# Designing a nanobody against RsfS

The target is the ribosomal silencing factor RsfS from Peptoclostridium.

Target sequence: MNDEIRSLVKTIYESIDDKLGEDIKILNLSGLSPIADYFVIATAGSDRQAKAIVKEIEDNLAKRGVFARGREGLASAAWILLDFGDIIVHIFKGEERKFYDLERIWKDAKDEKIENL

Starting nanobody, numbered sequentially along the chain: QVQLQESGGGLVQAGGSLRLSCAASGSSFIIIAMDWDRQAPGKQRELVATINNGGDTRYADSVKGRFTISRDNAKNTVYLQMNSLKPEDTAVYYCNALTSDIFGIVSQYWGQGTQVTVSS

The predicted pose of the binder on its target:
């Protein structure tokens, strides 16, 4: 496992947690996707909180010279996607996470625990 | 790339029905969800109906009980059955799809839109 990628995932997790993002899940896609190694998925309770989470992630990764290759507001901005290449971050507002259910679509991915990073 | 082709729009009298279709084609992708949105003249685009990968649906309050979204997975096609149409339903209806490719990239694609006009 690339230690730099795992360290970045940990930074993303901590950034989300610092802004009180909920139900943070890390999916390990190694062996399933030839490009993306991890999804990081979290829930925000409001638009303001979602924006704060995104800013925190981007600011902390920028300190390490890592920048999003793309940012998208999906489903009328109720779902924010940050593309860091090997790591894709999904911030869902409220109940949108259960509706889109990426976790079911990618059910074969390993649910990675933060302590294993 | 995913391409979306809408059909089924037209002119209908109030109280009538129309069925819109949106066919998705292109490279191999997983469809996460498909939506119908509409935009009336001088108004902002609004979500009308959504169907997710598992077949669960959501509707705008203004169309609940009158519109039904459904999906034919074999054809990668989503339908919007519009019953009890009102002049207020007059708009350009847009299909859009959220997809995930084999690399885990999520993308959104839009159709060109189809006009629905409801007359008194």
């Amino acid at each position: 496992m690339n230690d730099e990628i795992r360290s970045l995932v940990k930074t993303i997790y901590e950034s989300i947690d610092d802004k009180l993002g909920e139900d943070i899940k890390i999916l390990n896609l190694s062996g399933l996707s030839p490009i993306a190694d991890y999804f990081v998925i979290a829930t925000a309770g409001s638009d303001r909180q979602a924006k704060a989470i995104v800013k925190e992630i981007e600011d902390n990764l920028a300190k390490r010279g890592v920048f999003a290759r793309g940012r998208e507001g999906l489903a009328s901005a109720a779902w924010i996607l940050l593309d860091f290449g090997d790591i894709i971050v999904h911030i869902f507002k409220g109940e949108e996470r259960k509706f889109y259910d990426l976790e079911r679509i990618w059910k074969d991915a390993k649910d990675e625990k933060i302590e294993n990073l | 790339q995913v391409q979306l082709q809408e059909s089924g729009g037209g002119l209908v009298q109030a109280g009538g029905s129309l069925r819109l279709s949106c066919a998705a084609s292109g490279s191999s992708f997983i469809i996460i969800a498909m939506d119908w949105d509409r935009q009336a003249p001088g108004k902002q685009r609004e979500l009308v109906a959504t169907i997710n990968n598992g077949g669960d649906t959501r509707y705008a309050d203004s169309v609940k009980g009158r519109f039904t979204i459904s999906r034919d997975n074999a054809k990668n096609t989503v339908y919007l059955q519009m019953n009890s149409l009102k002049p207020e339903d007059t708009a350009v209806y847009y299909c859009n799809a959220l997809t995930s490719d084999i690399f885990g990239i999520v993308s959104q694609y839009w159709g060109q839109g189809t006009q629905v006009t409801v007359s008194s």

All structures and outcomes here come from model predictions, and none from experiment.

## Position 52 in CDR2 and the CDR3 loop

The first mutant carries N52M in the binder's CDR2, and it is predicted to engage the target less well than the starting design. A short polar amide becomes a longer, hydrophobic side chain. Neither design can be placed reliably on the target, so contacts cannot explain the difference. The starting sequence remains the working design.

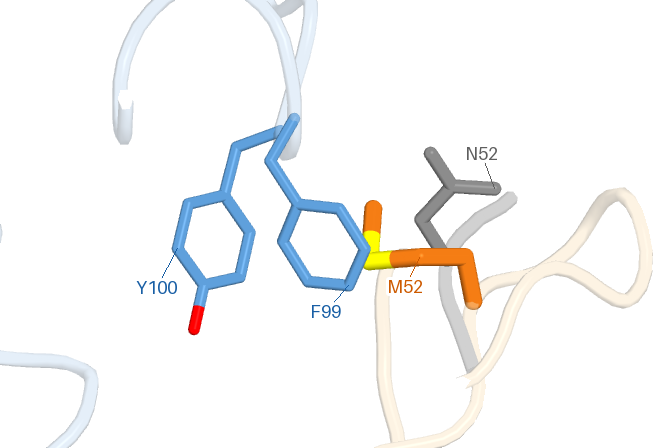
N52M near target F99 and Y100, with the old side chain in gray, the new one in orange and target residues in blue. Throughout, dashed lines are the polar contacts of just the one model drawn; the text follows the consensus of the predictions, so the two can differ.

With G104H and V106T, both in CDR3, the binder is predicted to bind far more avidly. A credible binding mode now appears. Binder T106 forms a hydrogen bond to target E72 and packs against target L74 and W79, while binder H104 just grazes target I35. Threonine has nearly the shape of valine but adds a hydroxyl, which plausibly suits a spot where an acid borders hydrophobic residues. The credit belongs to the pair, and both replacements enter the working design.

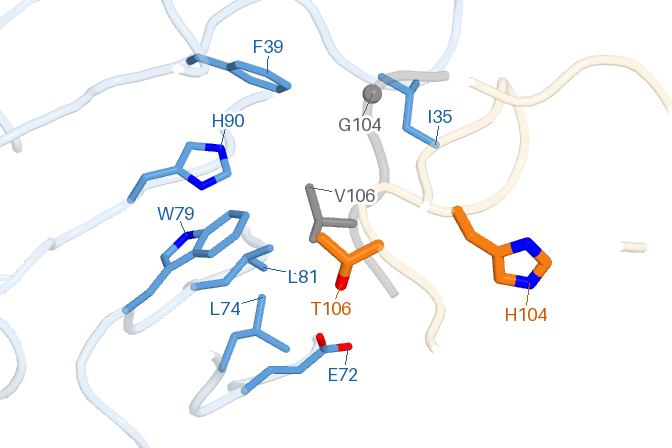
G104H and V106T with target I35, E72, L74 and W79 among the surrounding residues.

For R58Y in CDR2 with L98Y in CDR3, the predicted outcome is a large loss against the working design. Binder R58 makes a salt bridge with target E96 and rests on target F99, and binder L98 lies against target W79 and Y100. The mutant has no dependable placement. Tyrosine removes the charge at one site and adds bulk at the other, and either could be responsible.

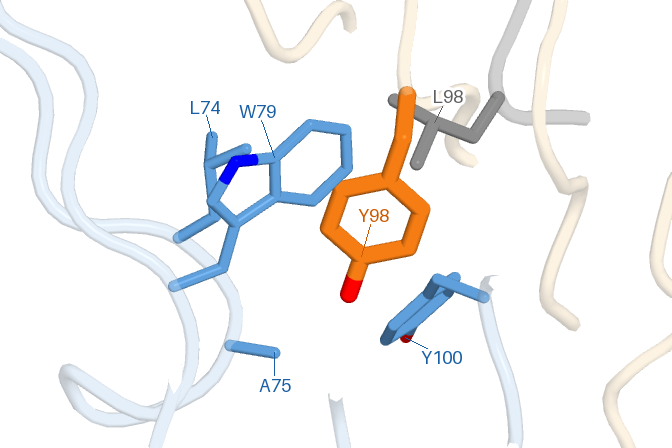
L98Y beside target L74, A75, W79 and Y100.

Predicted affinity declines from the working design with H104W in CDR3. The histidine makes only glancing contact with target I35, and with tryptophan the model no longer settles on a binding mode. The larger ring may not fit here, or the loop may prefer a more polar residue.

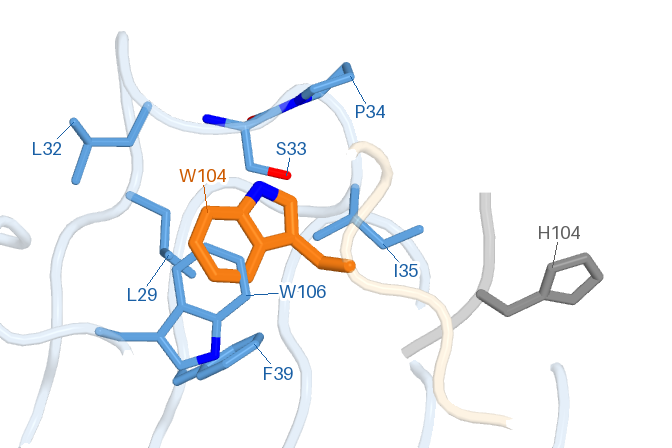
H104W, laid onto the earlier design's pose, near target S33, P34, I35 and F39.

The modelled grip of the CDR3 mutant with I102L and I105T loosens greatly. In the working design, binder I102 sits on target P34, and binder I105 nestles among target I35, L81 and I88. The mutant's position on the target is uncertain. Threonine is smaller and more polar than this hydrophobic cluster would seem to favor, although the altered branching at 102 may also contribute.

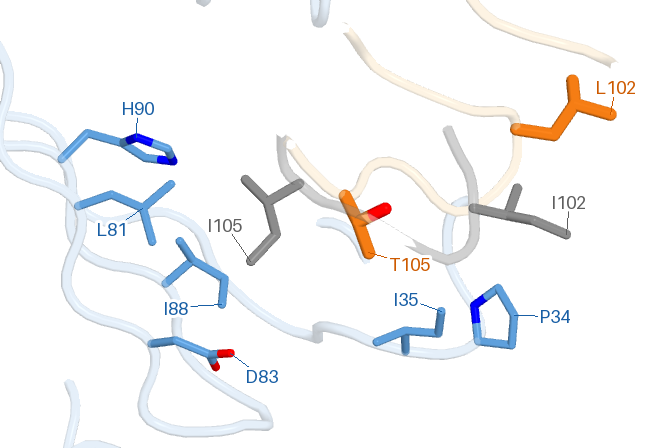
I102L and I105T with target P34, I35, L81, D83, I88 and H90.

## CDR2 against the target's helical residues

With N53D and G54Y in CDR2, the target is predicted to be engaged less well than by the working design. Binder N53 forms a hydrogen bond to target R104 and packs against both R104 and target I105, while binder G54 brushes R104. No reliable complex emerges for the mutant. An aspartate near arginine looks attractive, but any benefit may be masked by placing a large ring where glycine had no side chain.

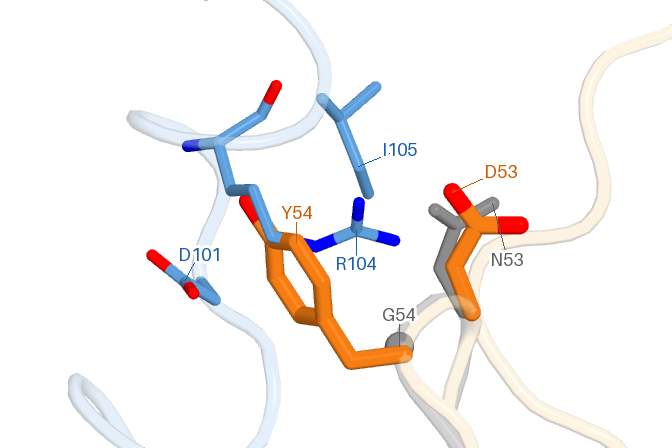
N53D and G54Y, laid onto the earlier design's pose, near target D101, R104 and I105.

With R58I alone in CDR2, the binder may well bind less avidly, according to the prediction. The isoleucine still leans on target F99, but the salt bridge to target E96 is gone. Arginine offers both a hydrocarbon stretch for packing and a charged tip, and this comparison suggests that the tip is worth keeping.

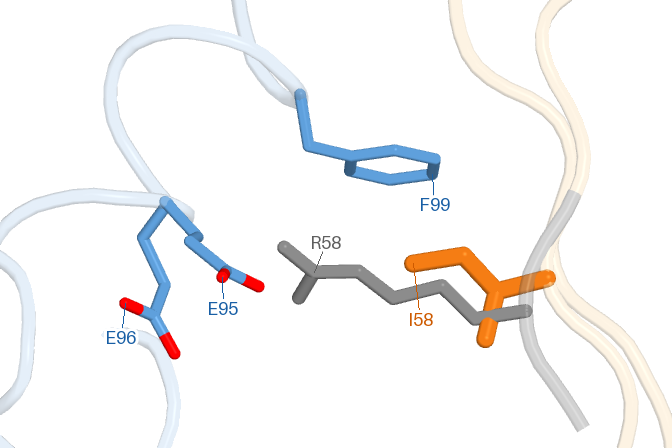
R58I beside target E95, E96 and F99.

## The base and middle of CDR3, with neighboring CDR positions

The computed outcome for L98W with F103Q, both in CDR3, is a large loss. Binder L98 normally packs against target W79 and Y100, whereas binder F103 only skims target I35. The mutant cannot be positioned with confidence. Tryptophan may crowd the target's aromatic residues, though the loss of the ring at 103 could matter too.

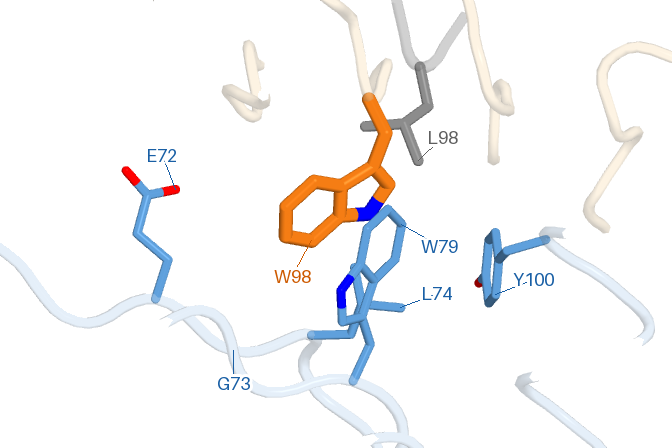
L98W near target E72, G73, L74, W79 and Y100.

Predicted affinity falls far below the working design with S100E and F103Y in CDR3. The original residues make only slight contacts, binder S100 with target W106 and binder F103 with target I35, yet the defined binding mode disappears. Those contacts explain little. A longer, charged side chain may be unwelcome beside the tryptophan, but the added hydroxyl at 103 is also a candidate.

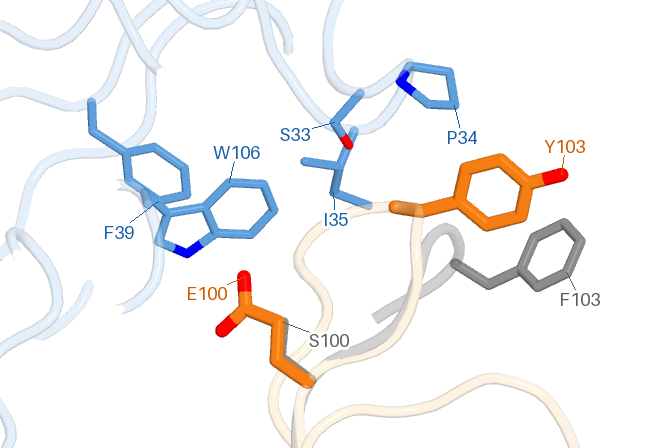
S100E and F103Y, laid onto the earlier design's pose, near target P34, I35, F39 and W106.

The grip of the mutant combining N53Y in CDR2 with D101L in CDR3 is predicted to loosen sharply. Binder N53 supplies a hydrogen bond to target R104 and packing against target I105, while binder D101 has only marginal contact with target I35. The mutant has no trustworthy placement. Tyrosine probably cannot reproduce the short amide's geometry, and exchanging aspartate for leucine may separately disturb CDR3.

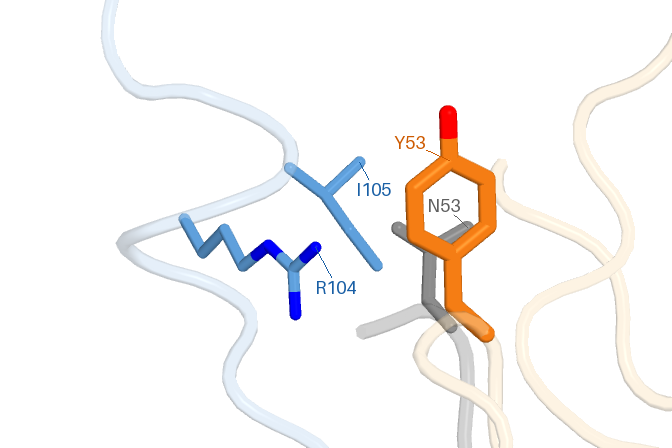
N53Y beside target R104 and I105.

With T50P in CDR2 and L98H in CDR3, the target is expected to be engaged far less well. Binder T50 packs against target F99, and binder L98 against target W79 and Y100, but the model cannot dock the mutant convincingly. Proline could distort the strand leading into CDR2, and histidine brings polarity to a hydrophobic contact. Each ring tried at 98 has accompanied a large predicted loss, though always alongside another replacement.

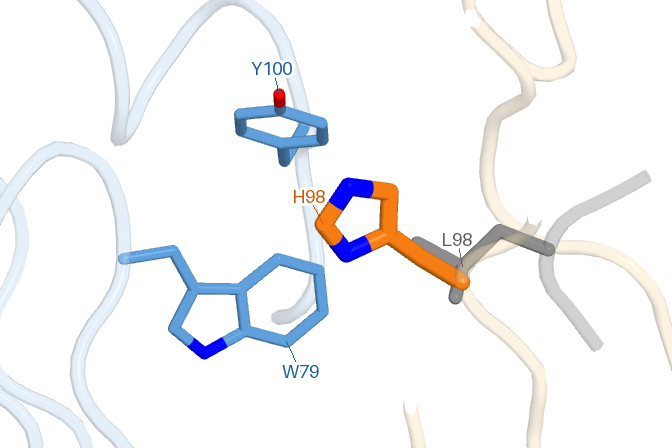
L98H beside target W79 and Y100.

## CDR3 and CDR1 around target W79 and W106

With T106I in CDR3, the binder is predicted to bind about as before. Isoleucine gives up the hydrogen bond to target E72 and the contact with target L74, keeps target W79, and reaches target L102 and W106.

Other contacts shift as well. Binder I32 moves from target W79 to L102, binder L98 picks up target L74, and binder D56 picks up target F99. Binder I102 loses target P34, and binder I105 loses target L81. The new packing appears to offset what is lost, so the E72 bond seems replaceable. The working design keeps T106.

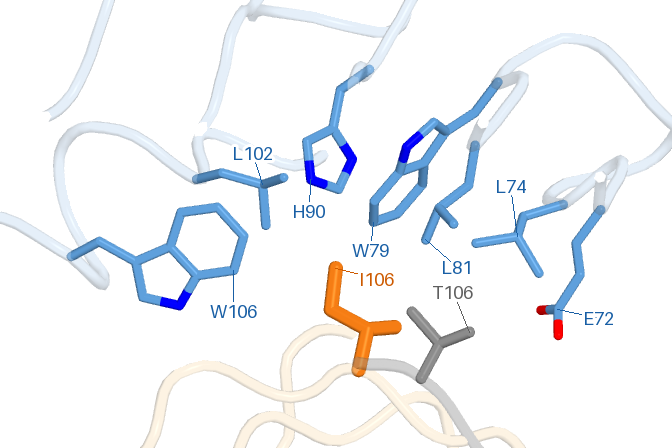
T106I among target E72, L74, W79, L81, L102 and W106.

For I30L in CDR1 with S100D in CDR3, the predicted result is a large loss. Binder I30 rests against target I105 and binder S100 lightly touches target W106, while the mutant lacks a well-defined position. As with S100E, an acid at 100 accompanies a steep decline, but again it is not tested alone.

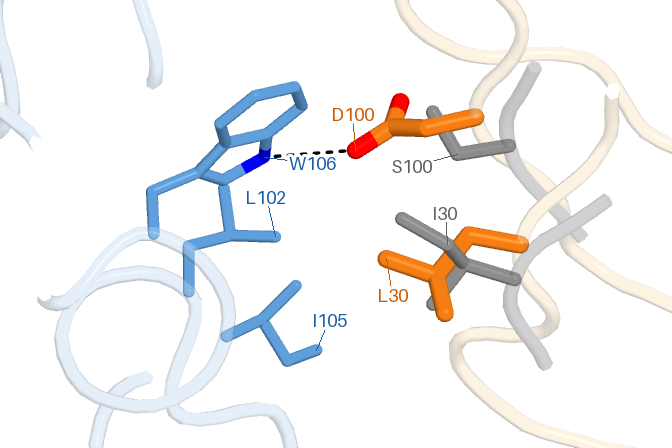
I30L and S100D near target L102, I105 and W106.

Predicted affinity improves over the working design with S100T alone in CDR3. Serine grazes target W106, and threonine grazes both W106 and target I105. The added methyl group may fill a little space beside these hydrophobic residues while the hydroxyl is retained. T100 joins H104 and T106 in the working design.

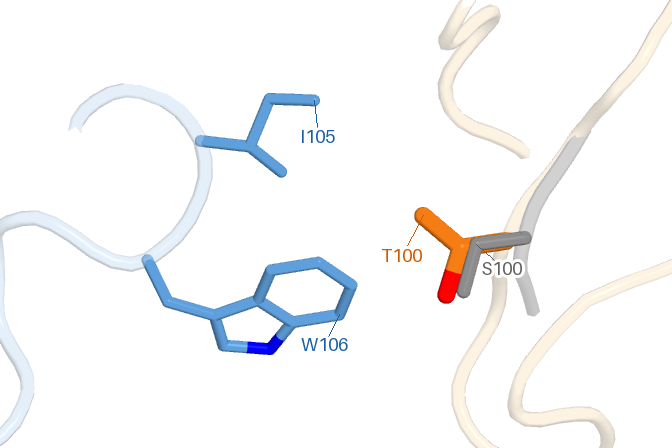
S100T beside target I105 and W106.

The modelled grip of the T100V mutant, changed at the same CDR3 position, loosens greatly. The light contacts with target I105 and W106 give way to an unresolved binding mode. Valine is close to threonine in shape, so the comparison points to the hydroxyl. No hydrogen bond from it to the target is seen, and it may instead help hold the loop in shape. T100 stays.

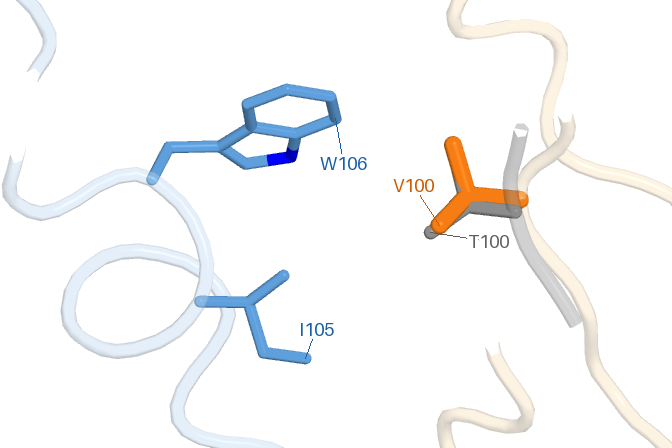
T100V beside target I105 and W106.

## CDR2 around target F99

With G54E and R58Y in CDR2, the target is predicted to be engaged far less well than by the working design. Binder G54 lies just within reach of target R104, and binder R58 pairs with target E96 while packing on target F99. The mutant finds no convincing placement. Glutamate might complement R104, but it removes glycine's backbone freedom, and tyrosine cannot form the salt bridge. The harm cannot be divided between them.

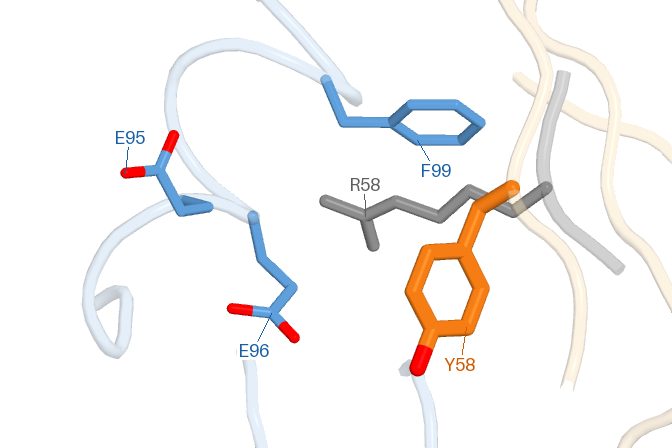
R58Y beside target E95, E96 and F99.

With D56R in CDR2 and F103H in CDR3, the model suggests less avid binding. Binder R56 keeps the aspartate's packing against target F99 and adds a hydrogen bond to the backbone of target K98. Binder H103 grazes target I35, much as phenylalanine does. These contacts do not account for the decline, although a positive charge near target K98 and binder R58 could be costly. An extra hydrogen bond does not guarantee a better design.

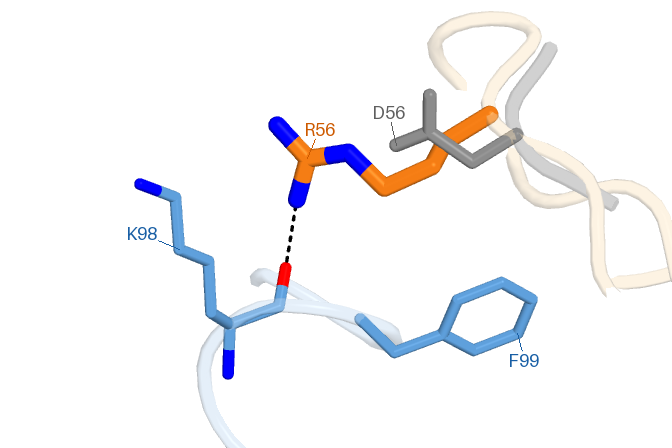
D56R beside target K98 and F99.

The predicted outcome for N52S in CDR2 with Q108E in CDR3 is a gain over the working design. Like asparagine, binder S52 forms a hydrogen bond to the backbone of target F99 and packs against that residue. Neither glutamine nor glutamate at binder position 108 contacts the target consistently. Serine may make the same bond with less crowding, but the contacts do not reveal which replacement helps. Both are carried forward.

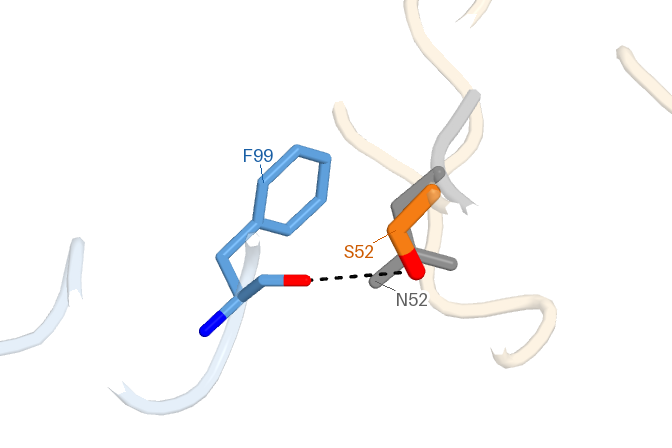
N52S beside target F99.

## What the target asks of a binder

The best design overall carries N52S, S100T, G104H, V106T and Q108E. It is predicted to bind far better than the starting nanobody, with moderate confidence in the modelled interface.

Final sequence: QVQLQESGGGLVQAGGSLRLSCAASGSSFIIIAMDWDRQAPGKQRELVATISNGGDTRYADSVKGRFTISRDNAKNTVYLQMNSLKPEDTAVYYCNALTTDIFHITSEYWGQGTQVTVSS

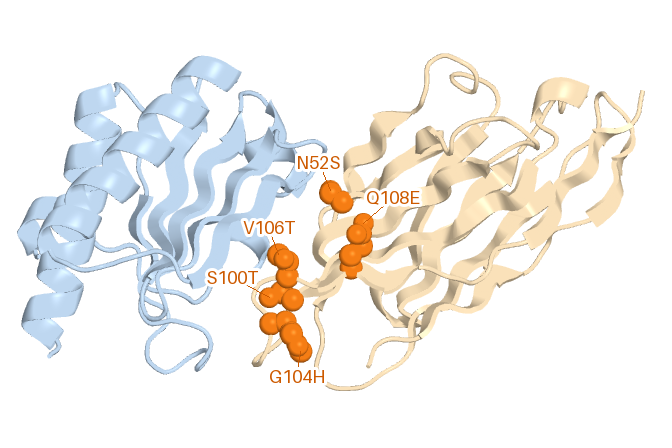
The final complex, with the target in pale blue, the binder in pale orange and side chains that differ from the start as orange spheres.

The predictions favor a CDR2 that surrounds target F99 with binder T50, S52, D56 and R58. Position 52 suits a small hydrogen-bonding side chain, and position 58 suits an arginine that reaches target E96. Binder N53 bonds to target R104 through both side chain and backbone.

On the hydrophobic surface, they favor aliphatic residues: binder I32 and L98 against target W79, binder I102 against target P34, and binder I105 against target I35, L81 and I88. Binder A33 adds packing against target Y100. At binder position 106, threonine and isoleucine do about equally well. Position 100 favors a small side chain with a hydroxyl, preferably threonine, and position 104 favors histidine over tryptophan.

The clearest replacements to avoid, each predicted to be harmful alone, are methionine at binder position 52, isoleucine at 58, valine at 100 and tryptophan at 104. Rings at 98, acids at 100, threonine at 105 and replacements at 53 or 54 also fare poorly in the predictions, although that evidence comes only from paired changes.